Biochemist: The target is the zinc chelation protein SecC from Actinomycetes.

Target sequence: MTTKAWPCPCGGETYATCCGELHDGVRQATTAEELMRSRYSAYVRRNANYVFRSWHPRTRPTNVDDDSPVFTRLEILDVVDGGEDDTEGIVEFRAHFMDDGMTGELHERSRFTRKAGRWVYLDALPLE

Starting minibinder sequence: QPEVIIVDVPPLRVERPVGRVTVESFRRLGEKFIAYFRSRGESPERLREMARKFAEAREELARQ

A model of the two together, with the target as the first chain:
């Protein structure tokens, strides 16, 4: 149990009560955006297990590498559907990184769906 | 801060801020991104394109 109030990487307040609860399985994401934010935080924290478990089984890789780029900031650009009563959702975001003296961004538009009642990542869509 | 775009292969954009970036550091970053996109199910054709773009940028960096 941590004794510090670490900020949540996704831009939320305290990790322990934000994405940390999702990572620990205390609760499930209720929206596609919440799932997306939790996956971003999992990449930041090298939690490959959560990244794998939150991925749709039909689209996920055999394994997830824990050597991701060093992400530094998340921007949510658009959210289409993905509410508490929806079964599909789209989240468009920009993940900034700084790694080995280089900076840059990933700009993705990602699909999410419910599988057995839980939000999971499905795949990426082309950007316009 | 002047930034030079080194790789622009959507959805990825890599920039170099002012300062030293070695060819080996850039090679390592490219390997991380190739692995990242492979894990997301990117097609072999797209992965080869990305690898080529990183290789071209790496060669350009080596000439500087």
């Amino acid at each position: 149990m941590t004794t510090k109030a670490w900020p949540c990487p996704c831009g939320g307040e305290t990790y322990a009560t934000c994405c940390g609860e999702l990572h620990d399985g205390v609760r499930q994401a209720t929206t596609a955006e919440e799932l997306m934010r939790s996956r971003y935080s999992a990449y930041v924290r090298r939690n490959a297990n959560y990244v794998f478990r939150s991925w749709h089984p039909r689209t996920r890789p055999t394994n997830v590498d824990d050597d991701s780029p060093v992400f530094t900031r998340l921007e949510i650009l658009d959210v289409v559907d993905g509410g508490e009563d929806d079964t599909e959702g789209i989240v468009e975001f920009r993940a900034h990184f700084m790694d080995d003296g280089m900076t840059g961004e990933l700009h993705e538009r990602s699909r999410f769906t419910r599988k057995a009642g839980r939000w999971v990542y499905l795949d990426a869509l082309p950007l316009e | 801060q002047p930034e030079v775009i080194i790789v622009d292969v959507p959805p990825l954009r890599v920039e170099r801020p002012v300062g030293r970036v070695t060819v080996e550091s850039f090679r390592r970053l490219g390997e991380k991104f190739i692995a990242y996109f492979r894990s997301r199910g990117e097609s072999p054709e797209r992965l080869r394109e990305m690898a080529r773009k990183f290789a071209e940028a790496r060669e350009e960096l080596a000439r500087q």

Structural biologist: All structures and binding effects here are computed, not measured.

Biochemist: The first variant makes Phe33Met and Tyr36Phe in the binder's first helix. What happens?

Structural biologist: Phe33 starts against target Pro69, Phe97 and Leu106, while Tyr36 touches target Tyr43 and Leu106 and hydrogen-bonds to Glu108. Predicted affinity increases greatly, making this the running best. Met33 keeps only target Pro69, and Phe36 sits among target Tyr43, Ser68, Pro69 and Leu106. Binder Arg40 gains a hydrogen bond to target Tyr43. The ring may settle better without its hydroxyl, but neither mutation can be credited alone.

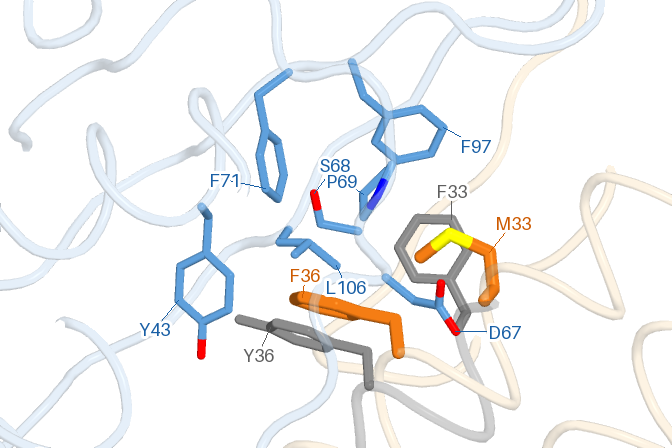
Tyr36Phe and Phe33Met near target Tyr43, Pro69, Phe97 and Leu106, with old side chains gray, new ones orange and target residues blue. These views use one predicted model apiece and draw its polar contacts as dashes; only those that persist from model to model count as bonds in the text.

Biochemist: What about Phe26Leu, in the same helix?

Structural biologist: Phe26 rests against target Met102. Predicted affinity is about the same, so the running best stands. Leucine also reaches that methionine, suggesting the contact needs no aromatic ring.

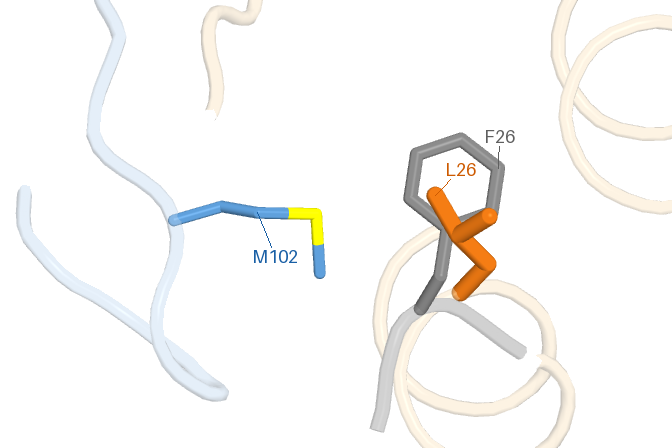
Phe26Leu beside target Met102.

Biochemist: And Met33Leu?

Structural biologist: Met33 touches target Pro69. The swap leaves predicted affinity essentially unchanged and is not kept. Leu33 adds target Phe97, but binder Phe36 loses target Leu106, so gain and loss may cancel.

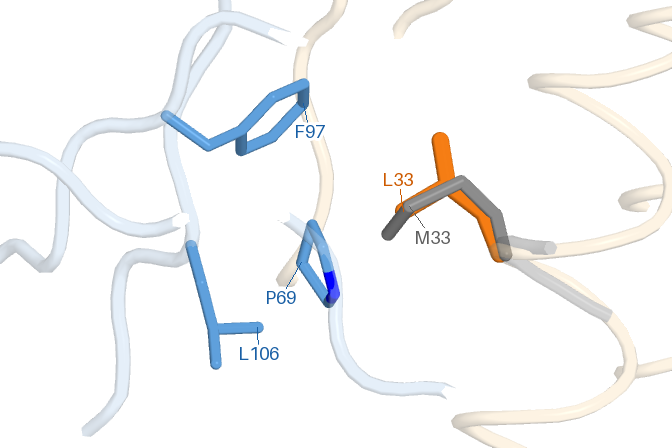
Met33Leu with target Pro69, Phe97 and Leu106.

Biochemist: How do Val14Tyr, Ala35Lys and Phe36Asn fare together?

Structural biologist: Val14, on the binder's second strand, touches target Met102. In the helix, Ala35 meets target Asp67, and Phe36 lies among target Tyr43, Ser68, Pro69 and Leu106. Predicted affinity decreases sharply, and the variant is dropped. It cannot be placed reliably on the target, so its contacts are unknown. Losing the ring is a plausible cause, though the two bulkier replacements could also interfere.

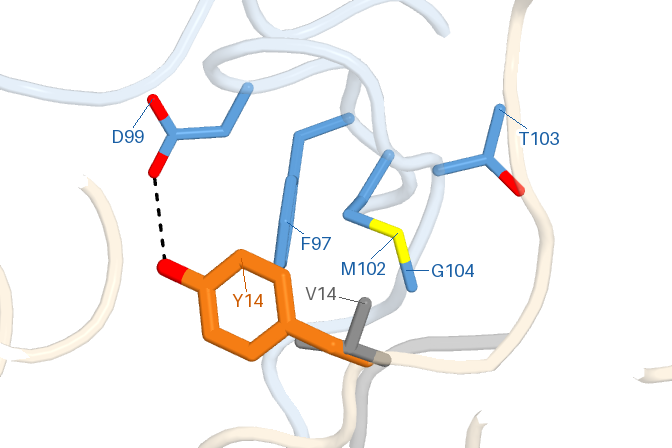
Val14Tyr with target Phe97, Asp99 and Met102.

Biochemist: What does Ser39Val do?

Structural biologist: Ser39, late in the first helix, only grazes target Trp55, Pro61, Asn63 and Asp65. Predicted affinity holds steady, and serine stays. Valine leans on target Pro61, a nonpolar contact perhaps too peripheral to matter.

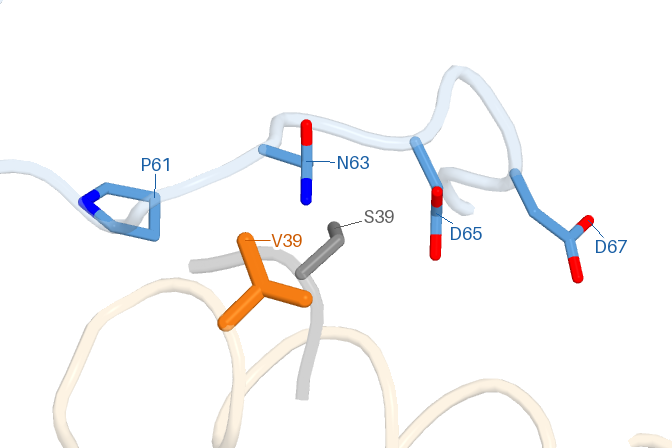
Ser39Val near target Pro61, Asn63, Asp65 and Asp67.

Biochemist: And Phe36Ile?

Structural biologist: The ring contacts target Tyr43, Ser68, Pro69 and Leu106. There is a large decrease in predicted affinity, so phenylalanine remains. Of those partners, isoleucine retains only Ser68. Being hydrophobic is apparently insufficient here: a short, branched side chain probably cannot span the surface that a flat ring covers.

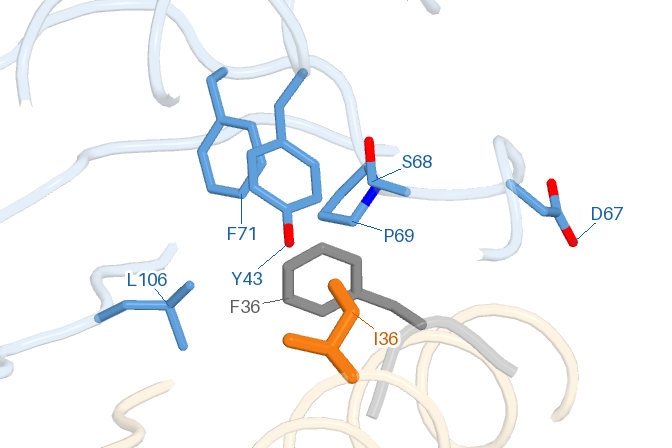
Phe36Ile among target Tyr43, Ser68, Pro69 and Leu106.

Biochemist: Suppose Phe26Leu and Met33Leu are combined with Phe37Met.

Structural biologist: The old helix residues touch target Met102, Pro69 and Leu106, respectively. Predicted affinity increases, and all three mutations enter the running best. Each position keeps its partner, Leu33 adds target Phe97, and binder Phe36 trades target Leu106 for Phe71. Both leucines are neutral separately, so the gain may come from flexible Met37 or from how the three fit together.

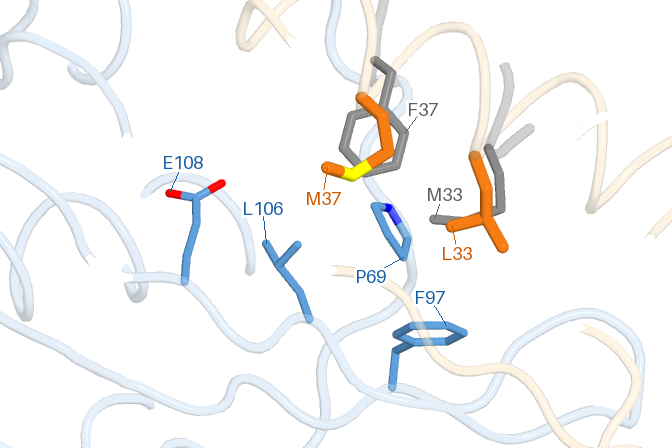
Met33Leu and Phe37Met with target Pro69, Phe97, Leu106 and Glu108.

Biochemist: What about Leu12Val, on the second strand?

Structural biologist: Leu12 reaches target Phe97. Predicted affinity hardly moves, and leucine is retained. The shorter valine just brushes target Glu105 and Leu106, while binder Arg16 gains a backbone hydrogen bond to target Thr103, which may compensate.

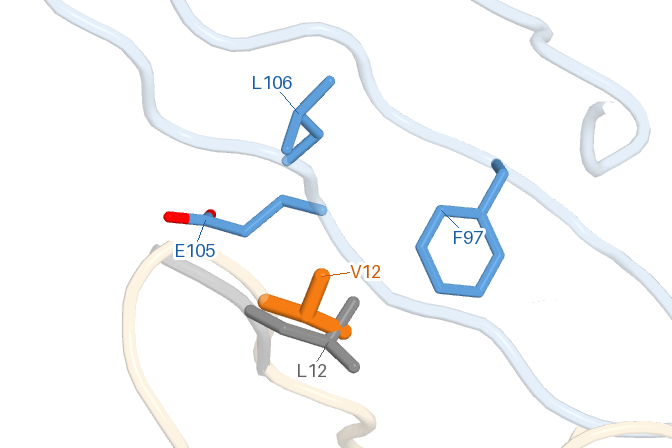
Leu12Val near target Phe97, Glu105 and Leu106.

Biochemist: How about Glu15Trp, Arg28Asn and Ser39Val?

Structural biologist: On the strand, Glu15 pairs its backbone with target Thr103. In the helix, Arg28 forms a salt bridge with target Asp100, and Ser39 skims target Trp55 and Pro61. No real change in predicted affinity follows, so none is adopted. Trp15 keeps the backbone bond, adds another hydrogen bond to target Thr103, and lies along that residue, Gly104 and Glu105. Asn28 scarcely reaches target Asp100, and Val39 meets target Pro61. The added contacts may be worth little, or opposing effects may cancel.

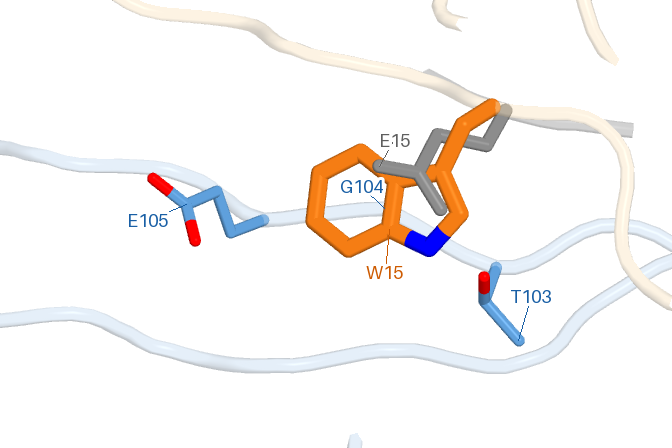
Glu15Trp beside target Thr103, Gly104 and Glu105.

Biochemist: And Leu12Pro with Pro17Val and Leu29Met?

Structural biologist: Leu12 contacts target Phe97, Pro17 further along the strand grazes target Gly101, and helical Leu29 touches target Asp99 and Met102. Predicted affinity decreases steeply, leaving the running best in place. The binder shifts, with Pro12 against target Ala124, Val17 against target Met102, and Met29 adding target Phe97. Binder Pro11 loses its backbone bond to target His107, and binder Arg13 takes over that partner, abandoning target Glu105. Proline may disturb the strand pairing, although its effect is not isolated.

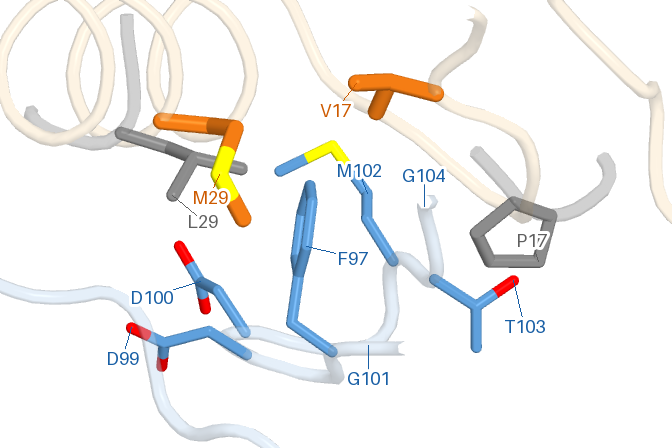
Leu29Met and Pro17Val with target Phe97, Asp99, Gly101 and Met102.

Biochemist: What happens with Ile6Thr, on the first strand?

Structural biologist: Ile6 has only a glancing contact with target Met102. Predicted affinity stays level, and the mutation is not carried forward. Threonine sits against that methionine, but this position seems to contribute little.

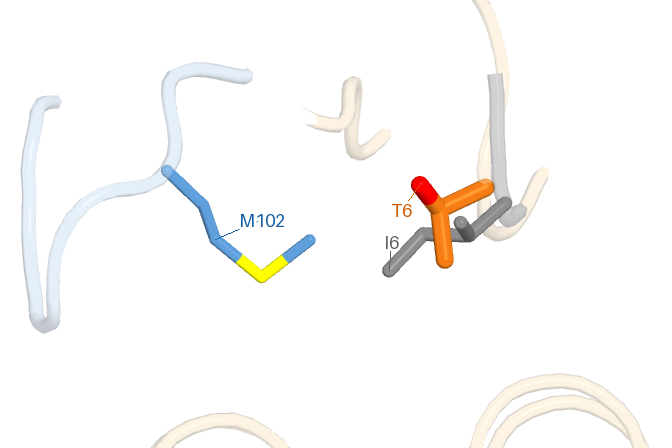
Ile6Thr beside target Met102.

Biochemist: And Arg28Pro?

Structural biologist: Arg28 makes the salt bridge to target Asp100. Predicted affinity is much as before, so the running best is unchanged. Proline has no lasting contact with the target, which suggests the bridge is dispensable. Exposed charge pairs often yield little because water competes for both partners.

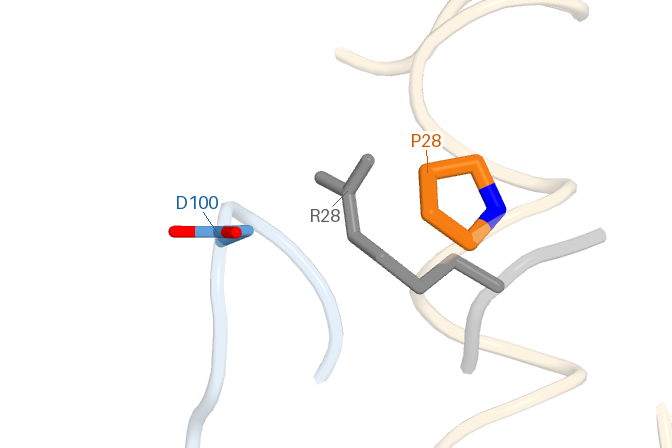
Arg28Pro with target Asp100.

Biochemist: What about Arg28Asn alone?

Structural biologist: It replaces the same bridge to target Asp100. Predicted affinity increases, and Asn28 joins the running best. Asparagine only brushes that aspartate, and binder Ser25 loses contact with it, so the contacts do not explain the gain. Simply removing arginine seems insufficient, since proline brings no benefit. Context appears to matter too, as asparagine brings none alongside Glu15Trp and Ser39Val.

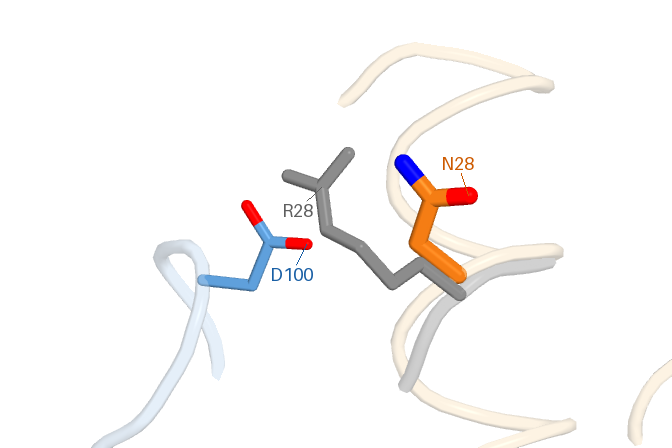
Arg28Asn with target Asp100.

Biochemist: How does Arg13Pro fare?

Structural biologist: Arg13, on the second strand, shares a backbone hydrogen bond with target Glu105. Predicted affinity decreases greatly, and arginine stays. No dependable binding arrangement emerges for this variant. Proline lacks the amide hydrogen used in strand pairing and restricts the backbone, so it probably disrupts the pairing with the target.

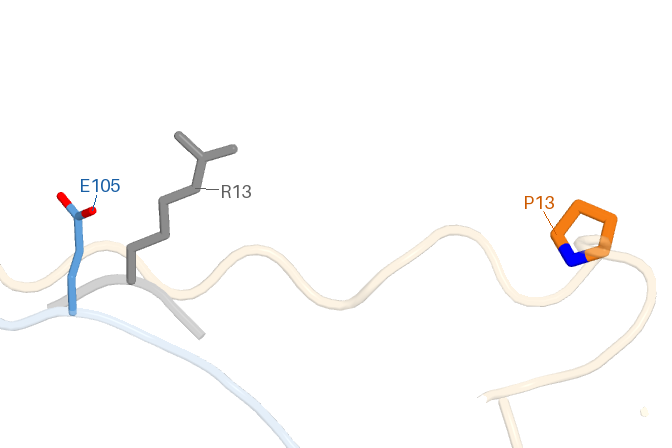
Arg13Pro near target Glu105, with the variant laid onto the earlier design's pose.

Biochemist: And Arg58Ile, in the second helix?

Structural biologist: Arg58 makes no persistent contact with the target. Predicted affinity decreases, so the variant is set aside. Isoleucine makes none either, though contacts change elsewhere, including the loss of binder Leu12 against target Phe97. An indirect effect through the binder's fold is possible, but the cause is unclear.

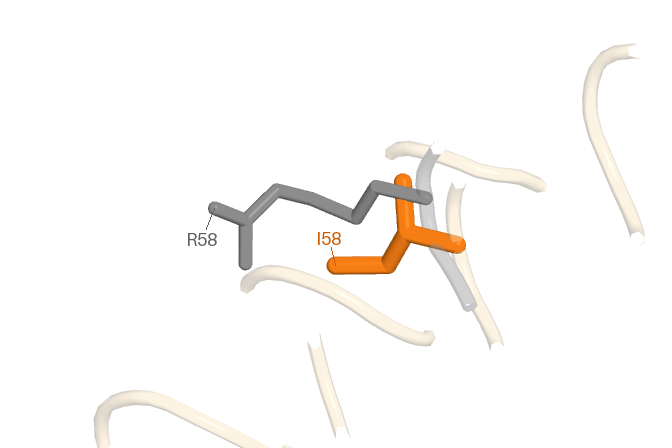
Arg58Ile, with no target residue close enough to be drawn.

Biochemist: What do Leu26Trp, Leu29Tyr and Ser39Val do together?

Structural biologist: Both leucines touch target Met102, Leu29 also meets target Asp99, and Ser39 skims target Trp55 and Pro61. The result is a decrease in predicted affinity, and none is kept. The aromatic replacements retain their partners, Tyr29 adds target Phe97, and Val39 meets target Pro61, while binder Phe36 loses target Asp67. Since Ser39Val is neutral in an earlier background, the larger rings may be crowding the helix.

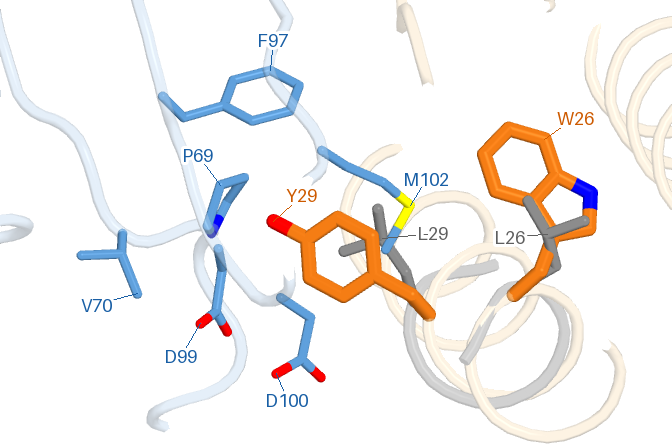
Leu29Tyr and Leu26Trp near target Phe97, Asp99 and Met102.

Biochemist: And Arg16Val, on the second strand?

Structural biologist: Arg16 lies against target Met102. Predicted affinity increases, making this the running best. Valine keeps that contact, binder Val14 gains target Phe97, binder Pro17 gains target Met102, and binder Leu12 moves from target Phe97 to Leu106. Beta-branched residues favor extended backbones, so valine may seat the whole strand better.

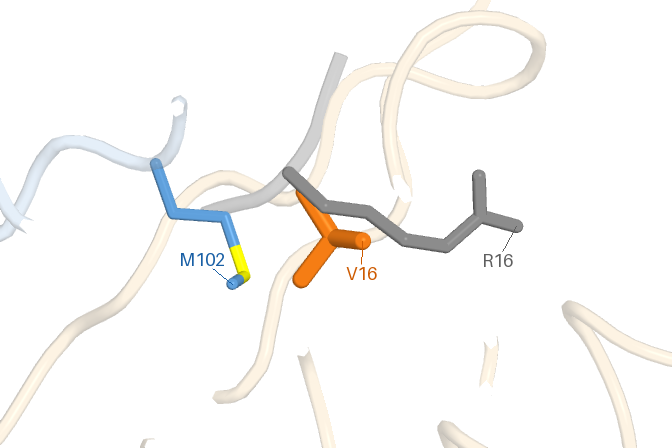
Arg16Val beside target Met102.

Biochemist: Which design is best overall?

Structural biologist: That one, with predicted affinity far above the start. It carries Arg16Val, Phe26Leu, Arg28Asn, Phe33Leu, Tyr36Phe and Phe37Met.

Final sequence: QPEVIIVDVPPLRVEVPVGRVTVESLRNLGEKLIAFMRSRGESPERLREMARKFAEAREELARQ

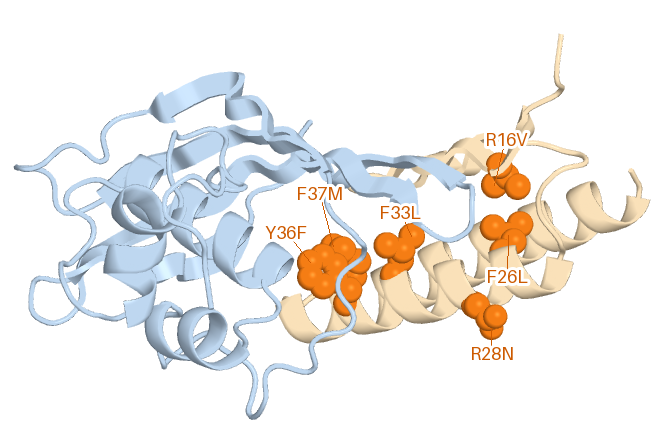
The final complex, with the target pale blue, the binder pale orange and side chains that differ from the start as orange spheres.

Biochemist: So what does this target want from a binder?

Structural biologist: The predictions favor a paired strand beside a nonpolar helix face. Binder Pro11, Arg13 and Glu15 make backbone hydrogen bonds to target His107, Glu105 and Thr103, and valine is preferred to arginine at binder position 16.

On the helix, they favor phenylalanine at 36, against target Tyr43, Pro69, Phe71 and Leu106. Medium-sized hydrophobic side chains at binder positions 26, 29, 33 and 37 cover target Met102, Pro69, Phe97 and Leu106. Asparagine is the preferred option tried at 28, for unclear reasons. Binder Lys32 and Arg40 form salt bridges to target Asp99 and Glu108, though no variant tests them.

The predictions argue against proline at binder position 13 and losing the ring at 36. Less certainly, they also disfavor proline at 12 and bulky aromatics together at 26 and 29. Even away from the interface, isoleucine at 58 lowers predicted affinity.